Scientist: The target is cyclic pyranopterin monophosphate synthase from Thermodesulfobacterium.

Target sequence: MAINKVSMSQFSHLTEKGELHMVDISKKVDTERVAIAKAEVIFPEEVYPKIISQDVPKGDFLTCAKVAGIFAAKRTSELIPLCHPLPISKIDIKFNFIPEKFALEITGEVKTTAKTGVEMEALTAVSVAALTIYDMCKSLHKGIKITNLRLVYKTGGKSGEVILENM

Starting binder: QKSMLEVFKEFAKLMPPKYREQIEKLLKEPEEAGDEDDPASFAGVFEYFNKVNVKFDDEFWDKFIKLV

Colleague: Every structure and every change in binding here is computed, not measured.

Scientist: The first variant is K2S+M4S. The binder's K2 makes a backbone hydrogen bond to target R75, and its M4 rests against target V67 and F71. Is it predicted to hold the target as well as before?

Colleague: Yes, about as well, so the starting design remains the incumbent. Neither serine keeps a steady contact. Elsewhere, binder F46 leaves target V67 and forms a backbone hydrogen bond with D60, while binder F11 reaches V67 and N50 meets G59. These shifts may offset the losses.

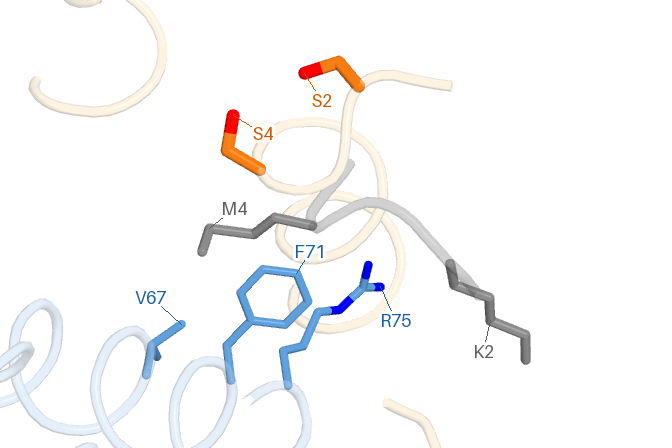
K2S+M4S near target V67, F71 and R75, with old side chains gray, new ones orange and target residues blue. These views use one predicted model apiece and draw its polar contacts as dashes; the text follows the consensus of the predictions, so the two can differ.

Scientist: Binder F64 lies against target V67, I70 and F71. Does F64T give the target a stronger predicted partner than the incumbent?

Colleague: No, a far weaker one, with no reliable placement on the target. Those residues form a hydrophobic patch on a helix, and a small, partly polar threonine probably cannot cover it as the ring does.

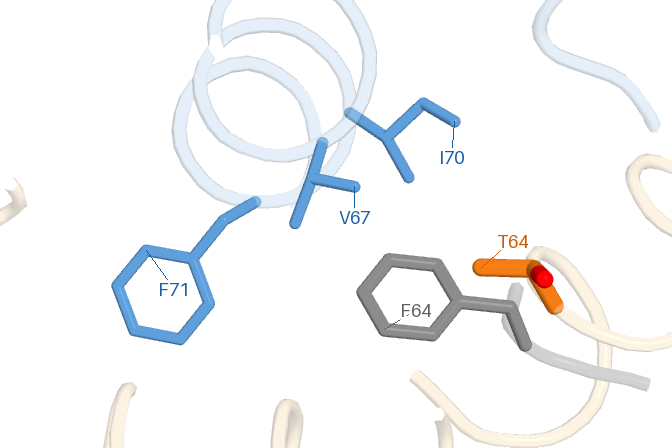
F64T with target V67, I70 and F71.

Scientist: In E36T+E47D, binder E36 sits in a loop with no steady target contact, and E47, in the third helix, touches target G59. Is predicted binding worse or better?

Colleague: Neither, and the incumbent stays. T36 makes no steady contact either, and the shorter D47 keeps the negative charge but only grazes target G59 and D60. The glutamate's contact seems to contribute little.

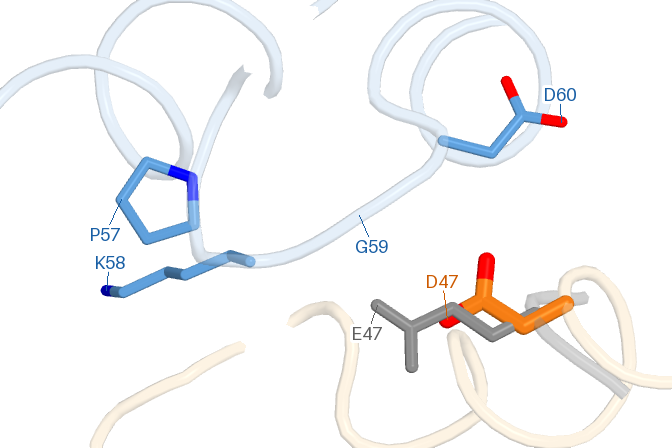
E47D beside target P57, K58, G59 and D60.

Scientist: V7, in the binder's first helix, leans on target F71. Does the V7Q variant hold on as well in the model?

Colleague: No, it holds less well, and its position becomes uncertain. Valine offers the aromatic ring a compact nonpolar surface, which a longer side chain ending in a polar amide probably matches poorly.

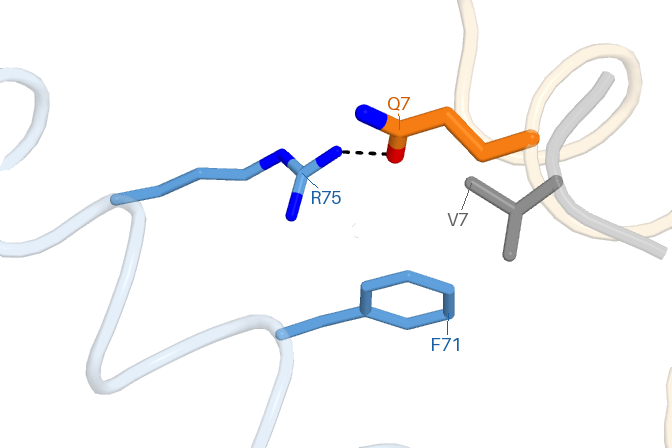
V7Q near target F71 and R75.

Scientist: W61, in the binder's fourth helix, spans target T63, K66, V67 and I70. Is W61M expected to make a stronger partner?

Colleague: No, a weaker one, without a dependable docked structure. Methionine is still hydrophobic, so that property alone appears insufficient. The broad, rigid tryptophan ring may be needed to bridge neighboring turns of the target helix.

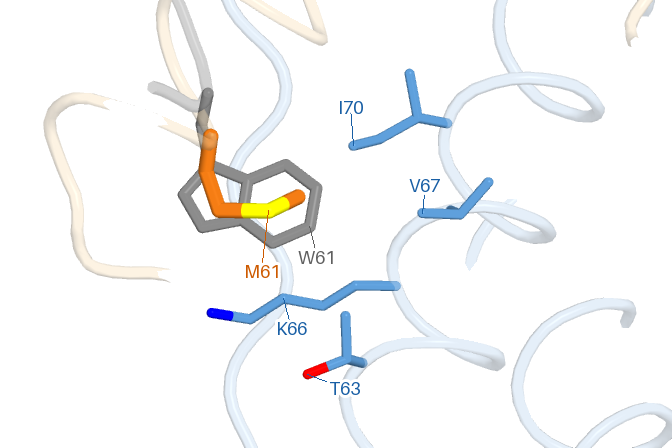
W61M with target T63, K66, V67 and I70.

Scientist: Next is A43I+F46Y, both in the binder's third helix. A43 skims target K58, C64 and M136, while F46 sits against T63, C64 and V67. Is modelled binding worse or better?

Colleague: Worse, and the model cannot place the binder confidently. Isoleucine adds bulk and tyrosine adds a hydroxyl that may be costly to bury. Either could disturb the fit, and this pair doesn't tell us which.

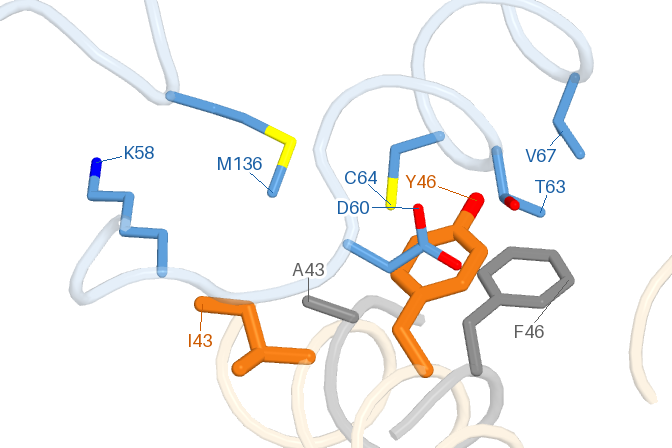
A43I+F46Y laid onto the earlier design's pose, with target K58, D60, T63, C64, V67 and M136.

Scientist: Take F46R alone, replacing that ring against target T63, C64 and V67. Is the binder predicted to keep its hold?

Colleague: No, it holds far less well, with no trustworthy arrangement of the complex. Target D60 is nearby, but arginine would bring a charge into a largely nonpolar spot, probably costing more than any salt bridge could repay.

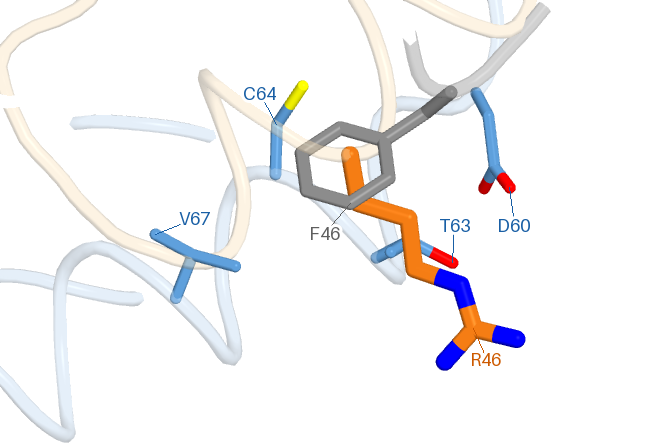
F46R laid onto the earlier design's pose, with target D60, T63, C64 and V67.

Scientist: W61Q replaces the tryptophan covering target T63, K66, V67 and I70. Does that give a stronger partner in the prediction?

Colleague: No, a weaker one, and how it docks is unclear. Polar glutamine and nonpolar methionine both fall short here, which suggests that the ring's size and shape are what count.

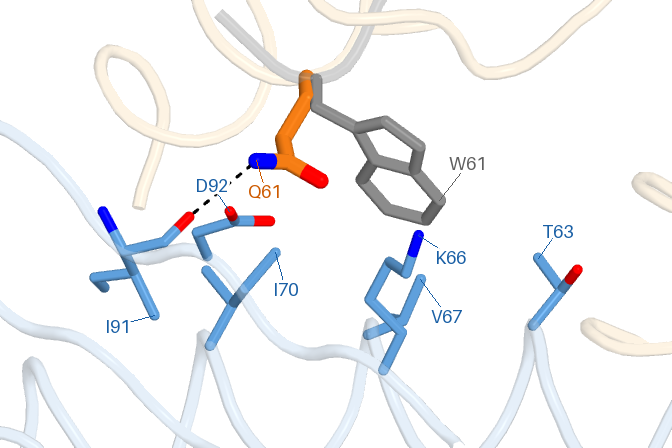
W61Q with target T63, K66, V67, I70, I91 and D92.

Scientist: And F46N, at the binder position touching target T63, C64 and V67? Is computed binding worse or better?

Colleague: Worse, with no settled binding position. Asparagine is uncharged, but small and polar. Every replacement tried at 46 adds polarity, so I infer that this spot prefers a fully nonpolar side chain, although the tyrosine came with another mutation.

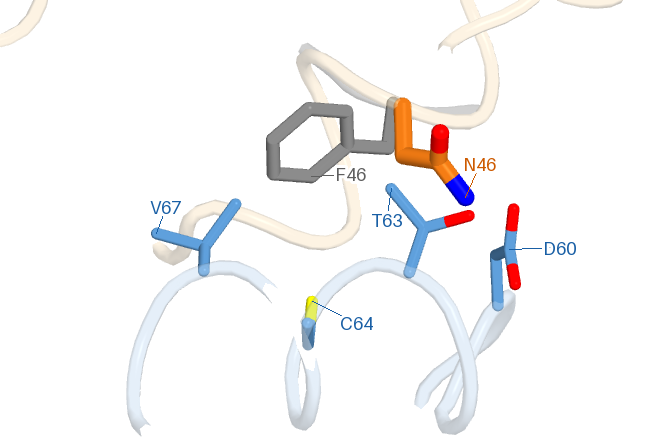
F46N laid onto the earlier design's pose, with target D60, T63, C64 and V67.

Scientist: In E47Y+F56I, binder E47 touches target G59, and F56, in a binder loop, rests on target T63. Is the variant expected to hold on as well as the incumbent?

Colleague: No, less well, and its placement is unreliable. Tyrosine might crowd the target loop, or isoleucine might lose the ring's fit against T63. Their effects can't be separated here.

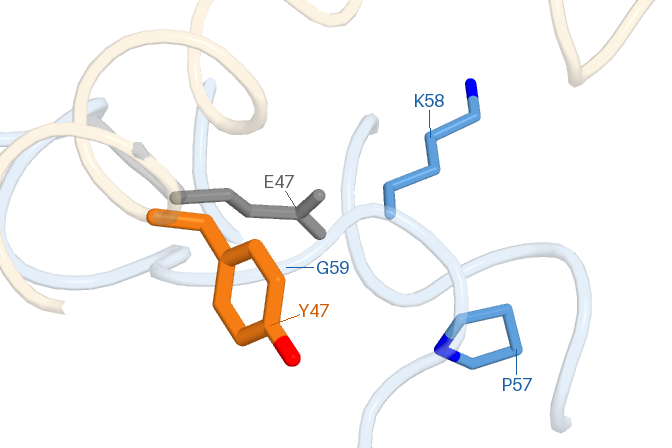
E47Y beside target P57, K58 and G59.

Scientist: S3, near the binder's N-terminus, only brushes target F71 and R75. Does S3Q make a stronger predicted partner?

Colleague: No, an equivalent one, so the incumbent stands. Q3 just grazes F71. Binder F46 gains the backbone hydrogen bond with target D60, and F49 meets D60 and T63, but K2 loses its bond to R75, and M4 and F46 leave V67. The gains and losses seem to cancel.

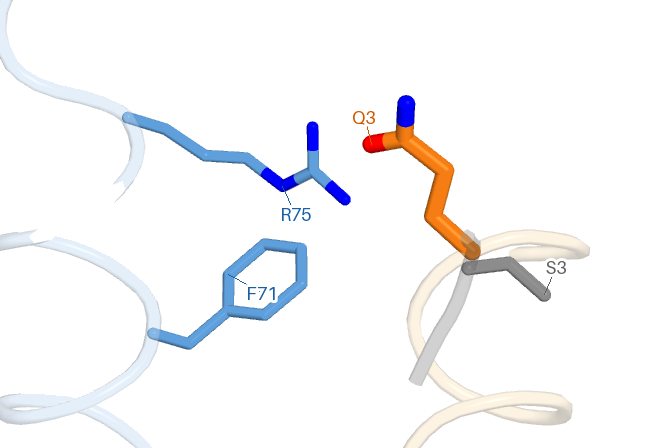
S3Q near target F71 and R75.

Scientist: S3F+V68L changes both ends of the binder. S3 lightly touches target F71 and R75, and the terminal V68 lies against I70, F71 and K74. Is predicted binding worse or better?

Colleague: Worse, with no convincing docked structure. Both mutations add bulk near target F71, so crowding is plausible, but neither can be blamed individually.

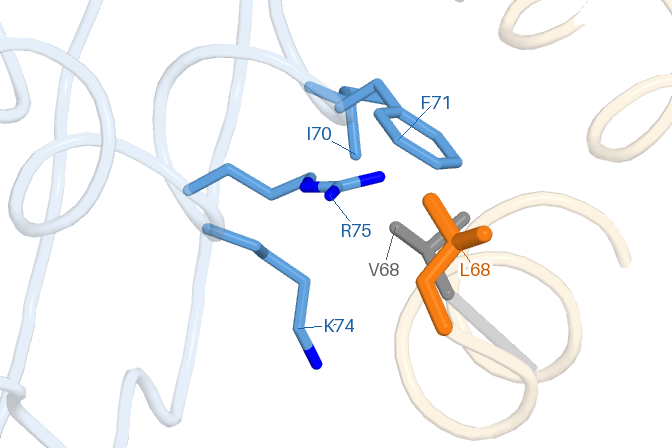
V68L with target I70, F71, K74 and R75.

Scientist: K2M changes the binder lysine that makes a backbone hydrogen bond to target R75. Does it hold on as well in the prediction?

Colleague: Yes, and far better, so it becomes the incumbent. M2 keeps that hydrogen bond. Binder F11 gains target V67, F46 gains the backbone bond with D60, and E47 reaches K58, while M4 and F46 leave V67 and F64 leaves F71.

Scientist: Do those shifts explain it?

Colleague: Not really, since several also appear in variants with unchanged predicted binding. Removing a positive charge near target R75 may help. K2S+M4S removes it too without a gain, but that variant also loses the R75 bond and the M4 side chain.

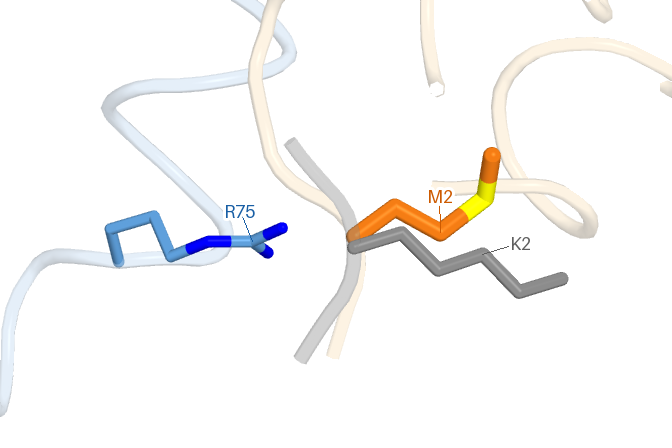
K2M beside target R75.

Scientist: With K2M carried forward, F8M replaces a ring in the binder's first helix that contacts target V67. Is it expected to be a stronger partner than the incumbent?

Colleague: Yes, a stronger one, and it takes over. M8 only skims V67, and binder V68 loses contact with target K74, so the contacts don't account for the gain. Flexible methionine might let neighboring side chains settle more comfortably, but that is a guess.

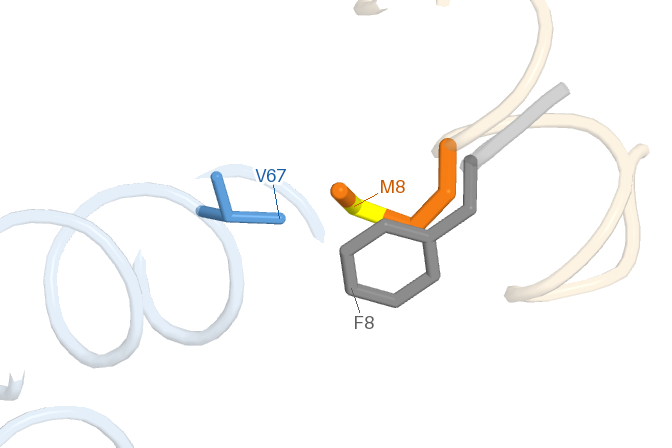
F8M beside target V67.

Scientist: On top of K2M+F8M comes E47Q+I65V. Binder E47 now lies against target K58. I65, in the fourth helix, touches target I70 and I91 and makes a backbone hydrogen bond to K74. Is modelled binding worse or better?

Colleague: Better, and both mutations are carried forward. Q47 stays against K58 and adds a hydrogen bond to the backbone of target P57. Its amide can donate such a bond, which a charged glutamate cannot. V65 keeps the isoleucine's contacts and adds K90, perhaps because it sits more snugly by the target strand. Either mutation, or both, could be responsible.

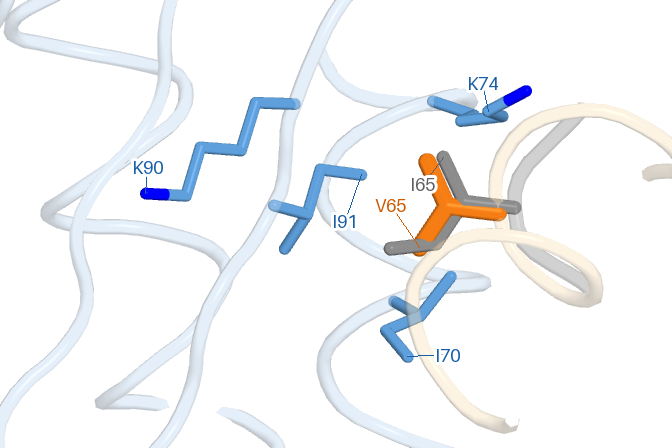
I65V with target I70, K74, K90 and I91.

Scientist: Binder A43 now only grazes target K58. Is A43V predicted to hold on as well as this incumbent?

Colleague: Yes, about as well, so the incumbent is kept. V43 makes fuller contact with K58, and binder N50 gains a hydrogen bond to the backbone of target Q54. There seems to be room for valine, but the added contacts bring no clear benefit.

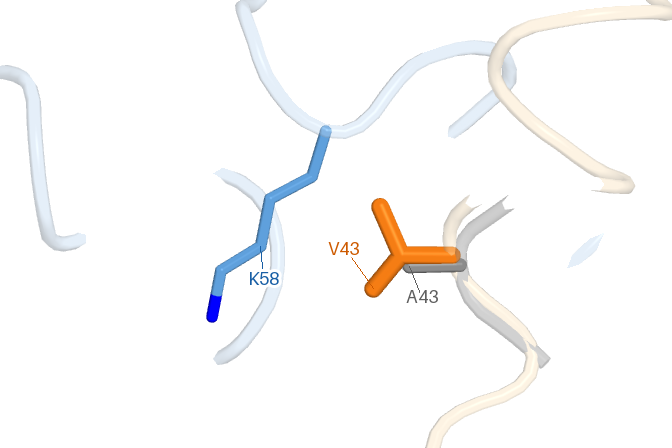
A43V beside target K58.

Scientist: In F56S+F64V, binder F56 rests on target T63, and F64 on V67 and I70. Does this give the target a stronger predicted partner?

Colleague: No, a far weaker one that cannot be placed reliably. Two rings give way to small side chains, probably leaving much of the helix face uncovered. The result echoes F64T, though F56S may contribute too.

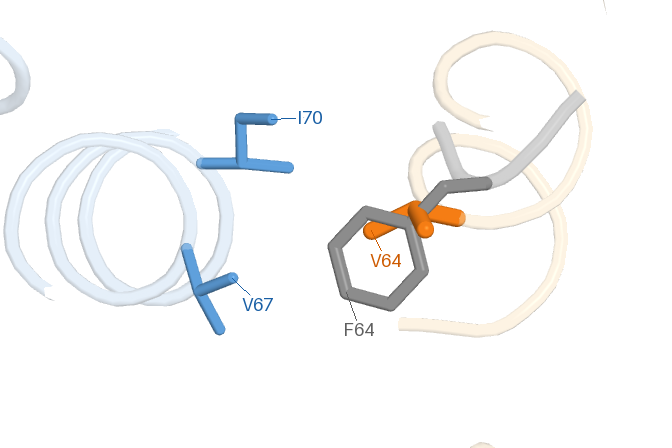
F64V with target V67 and I70.

Scientist: Which design is best overall?

Colleague: The one carrying K2M+F8M+E47Q+I65V. It is predicted to bind far better than the start, and its interface is modelled confidently.

Final binder: QMSMLEVMKEFAKLMPPKYREQIEKLLKEPEEAGDEDDPASFAGVFQYFNKVNVKFDDEFWDKFVKLV

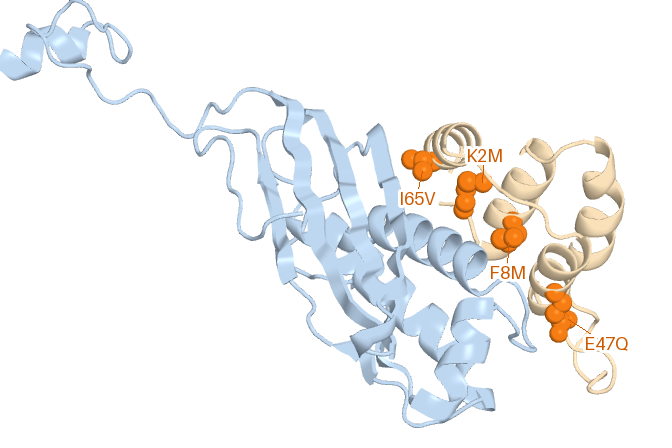
The whole final complex, with the target pale blue, the binder pale orange and side chains that differ from the start as orange spheres.

Scientist: So what does this target want from a binder?

Colleague: The predictions favor nonpolar cover for the target helix face from T63 to F71. That means phenylalanine at binder 46 against T63 and C64, tryptophan at 61 across T63, K66, V67 and I70, phenylalanine at 64 against V67 and I70, and a compact hydrophobe like valine at 7 against F71. Binder M4, F11, F49 and F56 add to this cover, though F56 is only ever changed alongside another residue.

Around the edges, they favor methionine over lysine at binder 2, keeping the backbone bond to target R75, and methionine over phenylalanine at 8. Glutamine at 47, by the target's P57 loop, and valine at 65, by its I91 strand, are favored as a pair. The final model also has hydrogen bonds from binder Q1 to target E78 and from F46 and N50 to the D60 backbone. Binder D58 forms a salt bridge with target K94, though it lies near the like-charged D92.

The predictions argue against shrinking the rings at binder 46, 61 and 64, and against polar or charged side chains at those positions or at 7. They also disfavor adding bulk at 3 and 68 together, and show that extra contacts, as with valine at 43, need not strengthen binding.